Biochemist: A methionine on a loop of our target, thiazole tautomerase (TenI) from Bacillales, lies against the second helix of a 75-residue minibinder.

The target sequence is: MNTQFHVISTGMQPLEQFVTIAAHIHPYVDAIHVREKTKTARELADFISALVARGVPARKIIVNDRVDVAAVFGVKGVQLAYHSLSAKTVKAHFPSLVVGCSVHSLEEAMEAEKSGADYCLYGHVFPTECKRGVPPRGLETLKTIASSIYIPVIAIGGIQPDNVKQVLQSGASGIAVMSGVFLAKDPLARVKEYARMVKKWGEDFNEW

The starting binder is: QDSDDSMEDSQAQEEIRELMEQLAELLEEQDASGGGGSEEGEEEVEQILQQIEQLLEMQEFFDDDYYEQQQRQQQ

Folding the sequences together gives this model.
């Protein structure tokens, strides 16, 4: 089973900076989310066109919220939030788009599955006040969601290379990282650290 | 027409922008010192990155009212 590694833009970086980073890191990830909440459809189109021009496969591009942009550019899919069109509506009108839903509770995850979502993005796993020796509430909720639904659950929030194994052991089908990659001092080196941990997880299951 | 809607989004955006400025200053200080980051400096960078991520996530999963309610209620 292919464990997923997604990266998500911050919406706070200029187009050229984002696209330059994405061009270097895309071989190591399964999806790049274009999350540019303050941008118009035309500006988003510029971001997608620049990604593709720099060699990022359209099949790795997921657009946050803007179903119209995702459909027009033929990218992999769309990530829906609380304010987005429903997964049911999107699947009914755009059946070729992969649909992810952002959820923070079991109830929301079950509703996303019922509505036809292809995967859930669950956060926040490790809040900034999370302390060693006390399991984060988000990790317990992740375990519950992953055991309760059939679609993949991708985890986000406070995930670092040294806790990737813990997240995947809880039943997540993958991880997502935002500023921890795109605002890192060396995004390529950081992406490789995460990718190595995801690959190591798969090898541990295959060896024995 | 010229409402302050951008100002309402801006509470979370302003916090993120301030954190990005702090991050940039810290990274420039590391480069000026010859790139020899200390464990404390690297830990501070990681903490700022996590704070930014948490704010960005809250915009994805919750509306602005939820963020404000969390601050008032104090978990």
């Amino acid at each position: 089973m292919n464990t997923q590694f997604h990266v998500i833009s911050t919406g706070m970086q200029p187009l050229e900076q984002f696209v330059t980073i994405a061009a270097h890191i895309h071989p190591y990830v399964d999806a790049i989310h274009v999350r540019e909440k303050t941008k118009t459809a035309r500006e988003l189109a510029d971001f997608i066109s620049a990604l593709v021009a720099r060699g990022v496969p359209a099949r790795k591009i997921i657009v946050n919220d803007r179903v119209d942009v995702a459909a027009v550019f033929g990218v992999k899919g769309v990530q829906l939030a609380y304010h987005s069109l429903s997964a049911k509506t999107v699947k009914a009108h755009f059946p070729s788009l992969v649909v992810g839903c952002s959820v923070h509770s079991l109830e929301e995850a079950m509703e996303a599955e019922k509505s036809g979502a292809d995967y859930c993005l669950y956060g926040h796993v490790f809040p900034t006040e999370c302390k060693r020796g006390v399991p984060p509430r988000g990790l317990e909720t992740l375990k519950t969601i992953a055991s309760s639904i059939y679609i993949p659950v991708i985890a986000i929030g406070g995930i670092q290379p040294d806790n990737v194994k813990q997240v995947l052991q809880s039943g997540a089908s993958g991880i997502a990282v935002m500023s921890g990659v795109f605002l890192a001092k060396d995004p390529l080196a950081r992406v490789k650290e995460y990718a190595r941990m995801v690959k190591k997880w798969g090898e541990d299951f295959n060896e024995w | 027409q010229d409402s302050d809607d951008s100002m309402e989004d801006s509470q979370a955006q302003e916090e993120i922008r301030e954190l990005m400025e702090q991050l940039a200053e810290l990274l420039e200080e590391q480069d000026a010192s010859g790139g020899g980051g200390s464990e404390e400096g690297e830990e501070e960078v990681e903490q700022i990155l996590q704070q930014i991520e948490q704010l960005l996530e809250m915009q994805e999963f919750f509306d602005d009212d939820y963020y404000e309610q969390q601050q008032r209620q104090q978990q």

Structural biologist: That is the target's M178. All the structures and binding effects here come from computation, not measurement. Each candidate carries one swap and is compared with the baseline, the best design up to that point.

Biochemist: What is the verdict on F61Y?

Structural biologist: Beneficial, by prediction. In the loop after the binder's second helix, F61 rests against the target's S102, V103, L121, G123 and I156. Tyrosine instead lies against H104 and G123 and hydrogen-bonds to the G123 backbone. Its hydroxyl probably suits a spot where backbone polar groups are available, although neighboring contacts shift too. F61Y joins the baseline.

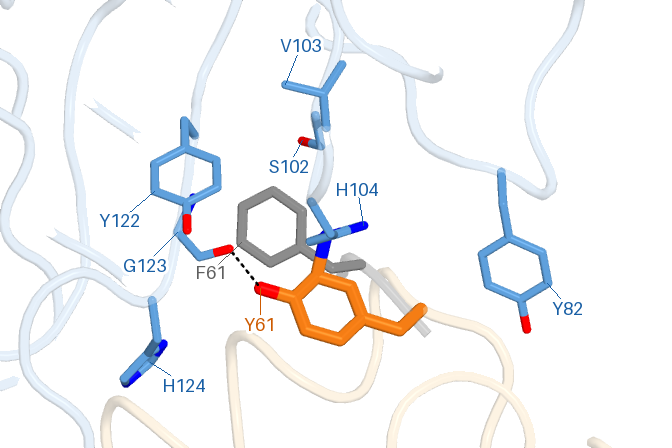
F61Y near the target's H104 and G123, with the old side chain in gray, the new one in orange and target residues in blue. The close-ups each come from a single predicted structure, whose polar contacts are dashed; the text goes by what most predictions agree on, which may be fewer bonds.

Biochemist: Would E60F hurt how this binder sticks to the target?

Structural biologist: Yes, it's predicted to hurt badly. At the end of the second helix, E60 forms salt bridges with the target's R35 and K37 and a hydrogen bond with H83. Phenylalanine touches R35, S102 and M178 but makes none of those bonds. Leaving two positive side chains without their acidic partner is the likely cost.

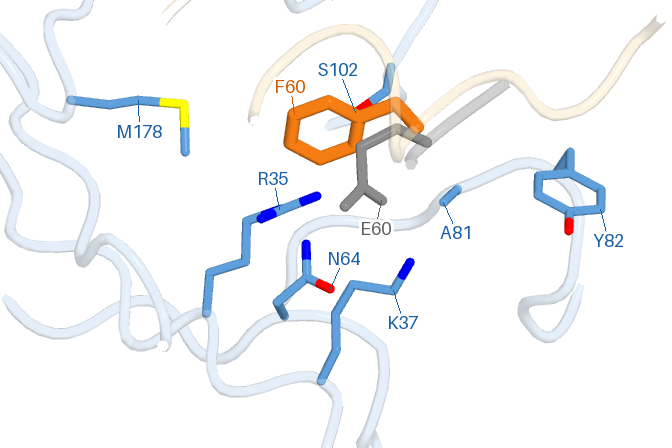
E60F among the target's R35, K37, S102 and M178.

Biochemist: Could E46D give the binder a tighter hold?

Structural biologist: No, the modelled hold stays similar. Earlier in that helix, E46 touches the target's Q160 and pairs with R190. The shorter aspartate loses Q160 but keeps the salt bridge. The baseline retains glutamate.

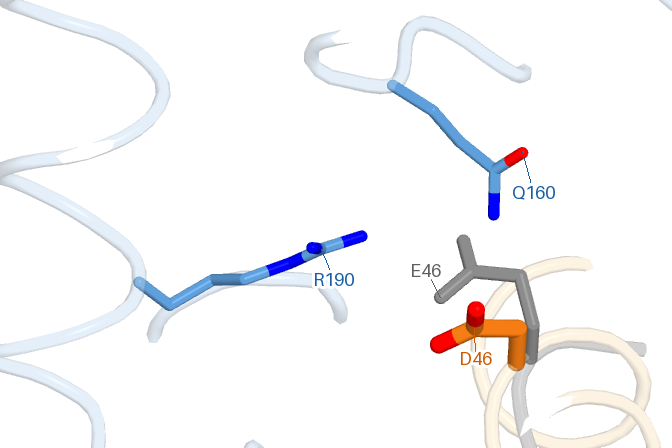
E46D beside the target's Q160 and R190.

Biochemist: Does E53Y raise, lower or preserve binding?

Structural biologist: It lowers predicted binding sharply. Midway along the second helix, E53 hydrogen-bonds to the backbone of the target's G158 and M178, while a backbone hydrogen bond also links it to S179. With tyrosine, the binder has no reliable placement, so I can't describe new contacts. Plausibly, a small carboxylate fits among those backbone groups where a bulky ring cannot.

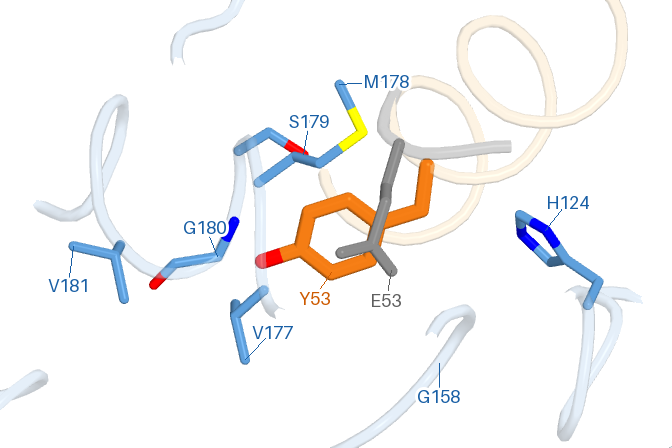
E53Y laid onto the earlier design's pose, near the target's G158, M178 and S179.

Biochemist: And the verdict on L49P?

Structural biologist: Detrimental, in the model. A turn earlier, L49 sits against the target's S179 and L183. Proline keeps the S179 contact, including a backbone hydrogen bond, but loses L183. The binder's D31 and E46 also lose their salt bridges to the target's K185 and R190. Proline tends to distort helices, which may explain the wider disturbance.

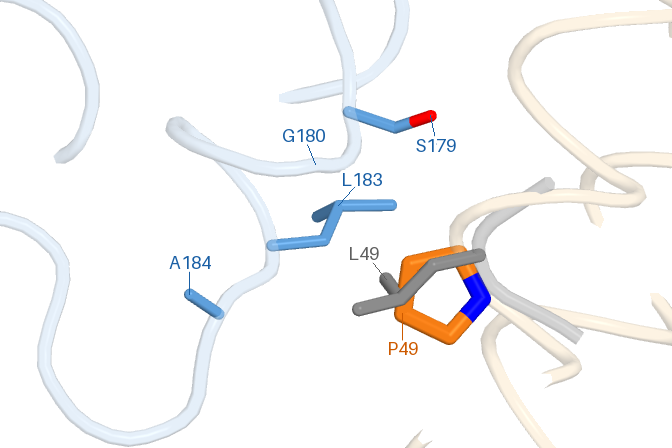
L49P next to the target's S179 and L183.

Biochemist: Would L23D weaken the interaction?

Structural biologist: Yes, it's expected to. L23, in the binder's first helix, only grazes the target's L183, and so does aspartate, while the binder's L49 loses contact with the target's S179. Those contacts explain little. Perhaps a charge is unwelcome beside the hydrophobic side chains gathered around L183.

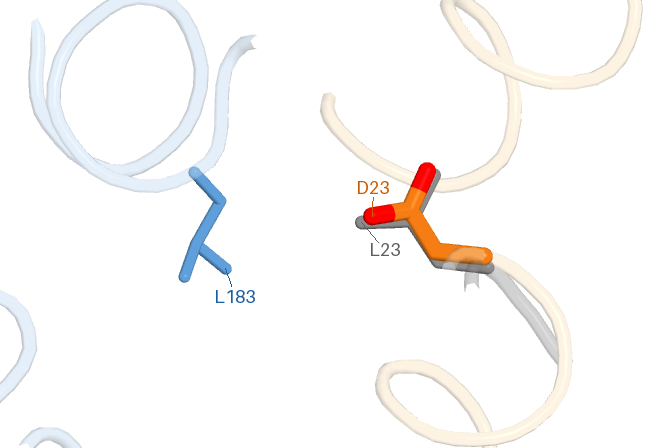
L23D near the target's L183.

Biochemist: Could L56M tighten the hold?

Structural biologist: No, the prediction is a looser hold. In the second helix, both leucine and methionine lie against the target's T10, R35 and M178 and keep a backbone hydrogen bond with R35. Elsewhere, the binder's Q13 and Q50 lose touch with the target's M12 and G158. The local contacts don't account for the drop, though branched leucine may fit better than flexible methionine.

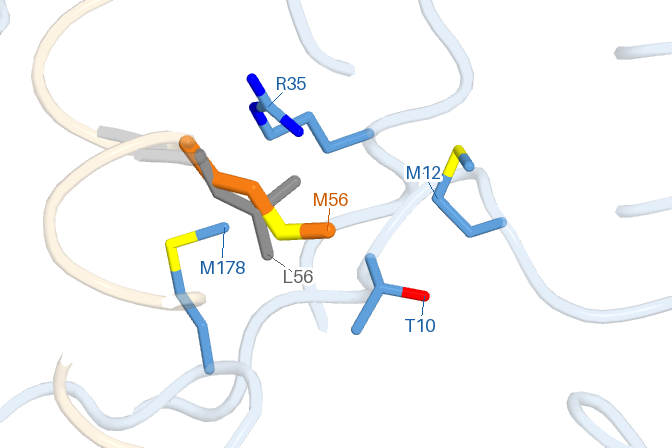
L56M among the target's T10, M12, R35 and M178.

Biochemist: Tell me whether E57S raises, lowers or preserves binding.

Structural biologist: It lowers computed binding. The binder's E57 stretches along the target's G123, H124 and I156 and hydrogen-bonds to H124. Serine hardly reaches H124, I156 or M178, so it probably leaves this space underfilled.

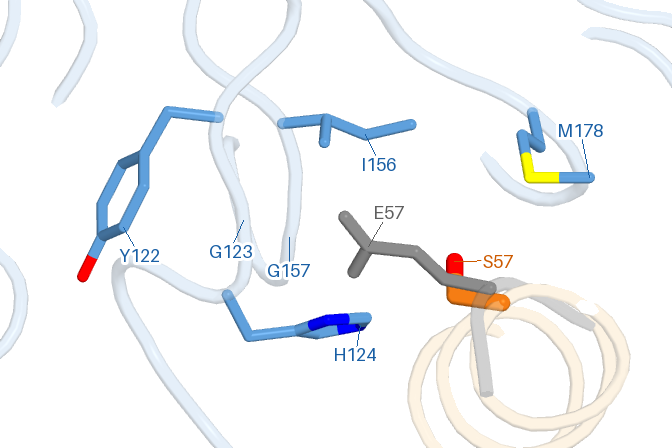
E57S near the target's G123, H124, I156 and M178.

Biochemist: What is the verdict on L27Y?

Structural biologist: Beneficial, according to the prediction. In the first helix, L27 contacts only the target's K185. Tyrosine lies against both A184 and K185 and hydrogen-bonds to the backbone of L183 and K185. The binder's Q30 also gains a hydrogen bond to K185. A broad ring with a polar tip seems well suited to this stretch. The baseline now carries F61Y+L27Y.

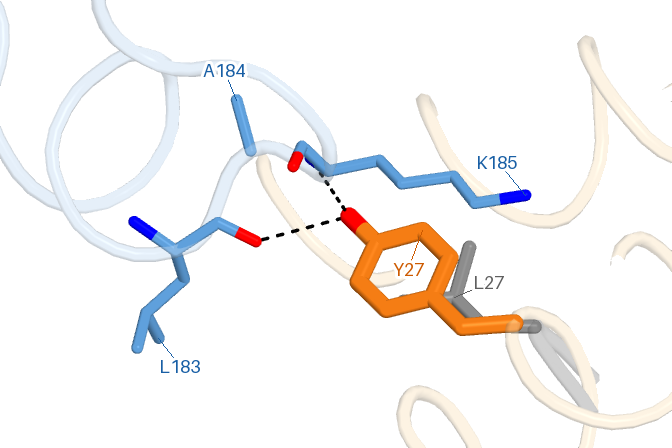
L27Y beside the target's L183, A184 and K185.

Biochemist: Would Q54D hurt binding?

Structural biologist: No, likely no real effect in the model. From the second helix, Q54 touches the target's H124, P127 and T128 and hydrogen-bonds to T128. Aspartate gives up P127, keeps the T128 bonds and adds one to H124. That looks like an even trade, and glutamine stays.

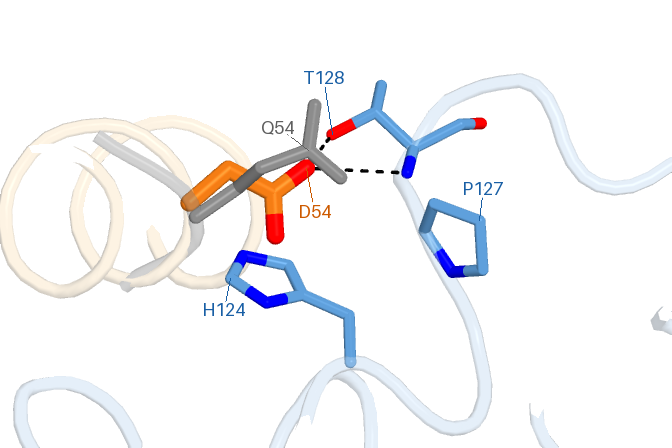
Q54D near the target's H124, P127 and T128.

Biochemist: Could Q51E give a firmer grip?

Structural biologist: No, the predicted grip stays similar. Glutamine and glutamate both rest against the target's T128, and the added charge finds no salt bridge. The binder's Y61 loses its hydrogen bond to the target's G123 without an evident cost, so that bond alone may not explain tyrosine's advantage. The baseline is unchanged.

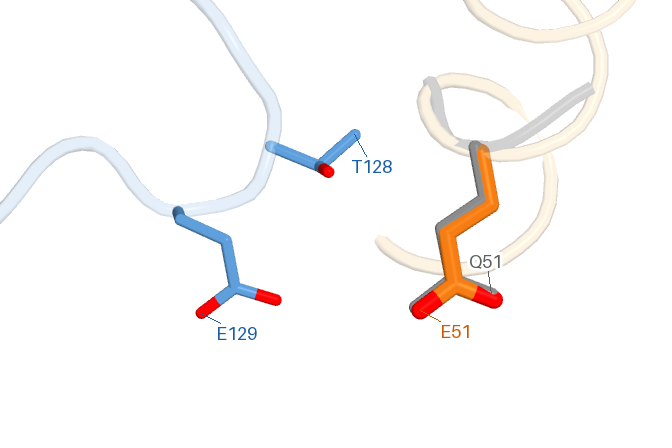
Q51E beside the target's T128 and E129.

Biochemist: Does E60D raise, lower or preserve binding?

Structural biologist: It preserves predicted binding. Aspartate keeps both of glutamate's salt bridges, to the target's R35 and K37, and adds a contact with A81. Together with E60F, this suggests that negative charge matters more here than exact length. The baseline keeps E60.

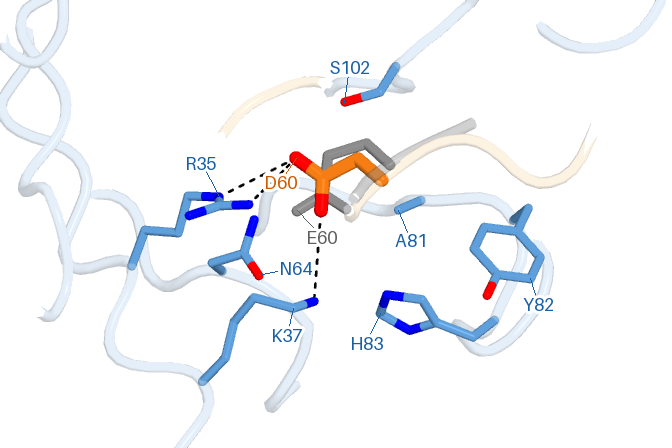
E60D among the target's R35, K37 and A81.

Biochemist: Your verdict on Y27G?

Structural biologist: Detrimental, as computed. Glycine scarcely meets the target's K185, giving up tyrosine's packing and its hydrogen bonds to the L183 and K185 backbone. The binder's Q30 loses its bond to K185 as well. This fits the idea that the position rewards reach, and glycine may also loosen the helix. Y27 stays.

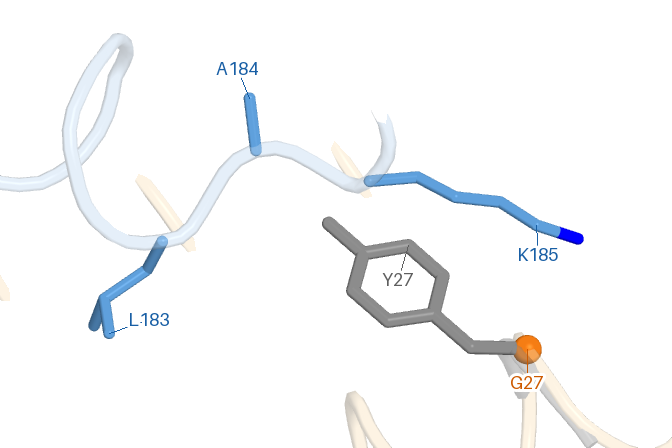
Y27G beside the target's L183, A184 and K185.

Biochemist: Would Q50L hurt how the binder sticks?

Structural biologist: No, little change is expected. In the second helix, Q50 leans on the target's G158, and leucine touches both G158 and Q160. The amide appears dispensable, but the extra hydrophobic contact brings no clear gain, so Q50 remains.

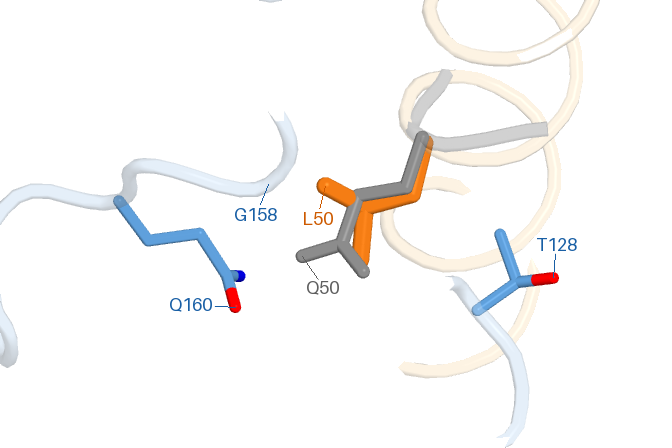
Q50L near the target's G158 and Q160.

Biochemist: Could E57F give a tighter hold?

Structural biologist: No, the computed hold is about the same. In the current baseline, E57 touches the target's H124 and I156. Phenylalanine keeps those and reaches S102, L121, G123 and M178. Since serine does worse and phenylalanine breaks even, the position seems to need enough bulk more than it needs charge. E57 stays.

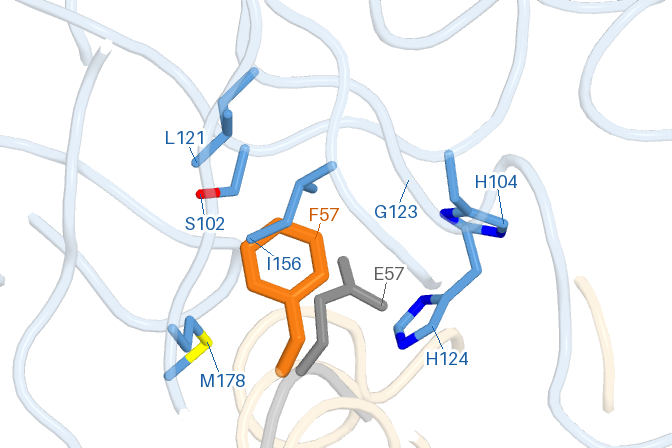
E57F among the target's S102, L121, G123, H124, I156 and M178.

Biochemist: Does Q74H raise, lower or preserve binding?

Structural biologist: It preserves it, in the prediction. This position is near the binder's end, in the third helix, and neither glutamine nor histidine makes lasting contact with the target. The swap isn't carried forward.

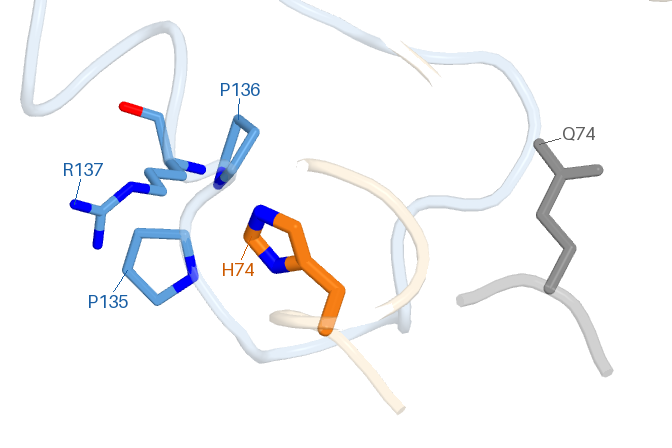
Q74H with the old binder laid onto the new pose, shown with the target's P135, P136 and R137.

Biochemist: What is the verdict on E53K?

Structural biologist: Strongly detrimental, by prediction. As with tyrosine, the binder finds no dependable position on the target. Backbone NH groups donate hydrogen bonds, which glutamate can accept and positively charged lysine cannot. Both results suggest that the bonds from E53 to the target's G158 and M178 anchor the interface.

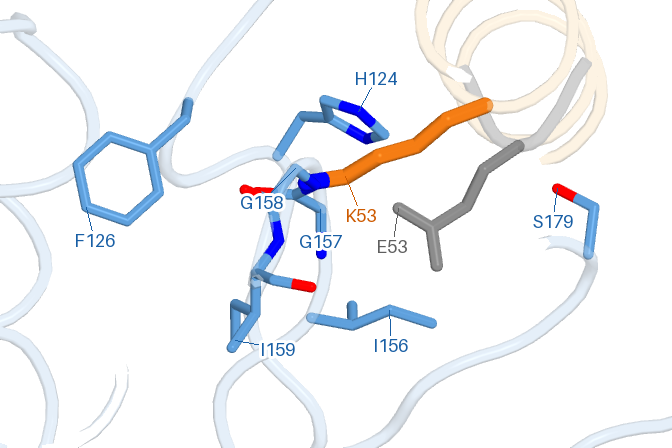
E53K laid onto the earlier design's pose, near the target's G157, G158 and S179.

Biochemist: Would E46R hurt binding?

Structural biologist: No, the model shows no real effect. Arginine keeps the contact with the target's Q160 but loses the salt bridge to R190, while the binder's Q50 picks up contacts with the target's F126 and T128. Either those compensate or the bridge contributes little. The baseline keeps E46.

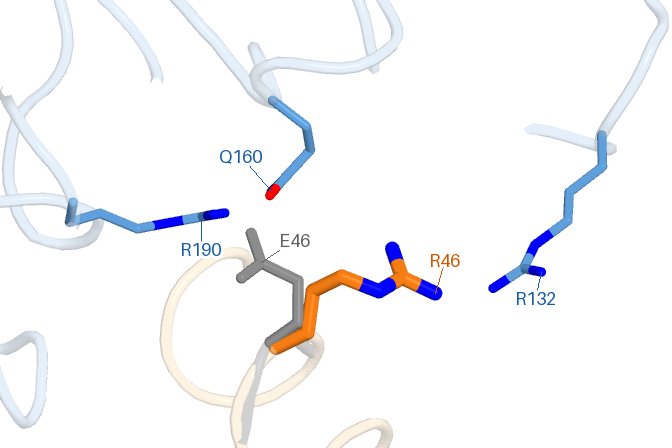
E46R near the target's R132, Q160 and R190.

Biochemist: So which design comes out best?

Structural biologist: F61Y+L27Y, which is predicted to bind far better than the starting design, with a confidently modelled interface.

Its sequence is: QDSDDSMEDSQAQEEIRELMEQLAELYEEQDASGGGGSEEGEEEVEQILQQIEQLLEMQEYFDDDYYEQQQRQQQ

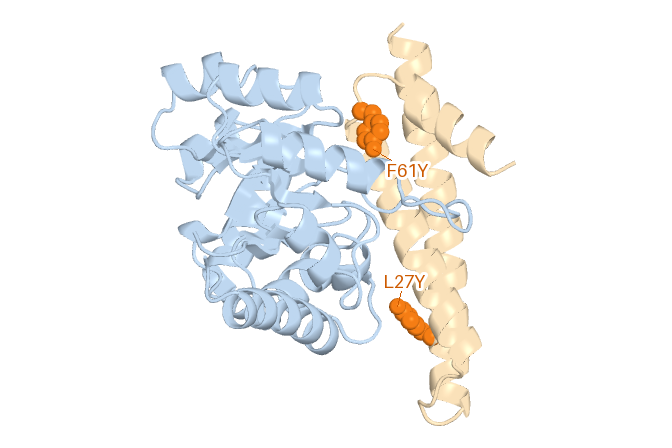
The whole final complex, with the target in pale blue, the binder in pale orange and the side chains changed by F61Y+L27Y as orange spheres.

Biochemist: What does this target want from a binder?

Structural biologist: The predictions favor a helix with two acidic anchors: glutamate at binder position 53, against the backbone of the target's G158 and M178, and glutamate or aspartate at 60, facing R35 and K37. They favor tyrosines at binder positions 27 and 61, combining packing with hydrogen bonds to the target's backbone near K185 and G123. Leucine is preferred over the alternatives tried at 23 and 49, by the target's L183, and at 56, by M178. Position 57 needs enough bulk to reach the target's H124 and I156, while 46, 50, 51, 54 and 74 tolerate the swaps tried.

Above all, the predictions argue against tyrosine or lysine at binder position 53 and phenylalanine at 60. They also disfavor proline at 49, aspartate at 23, methionine at 56, and very small residues at 27 and 57.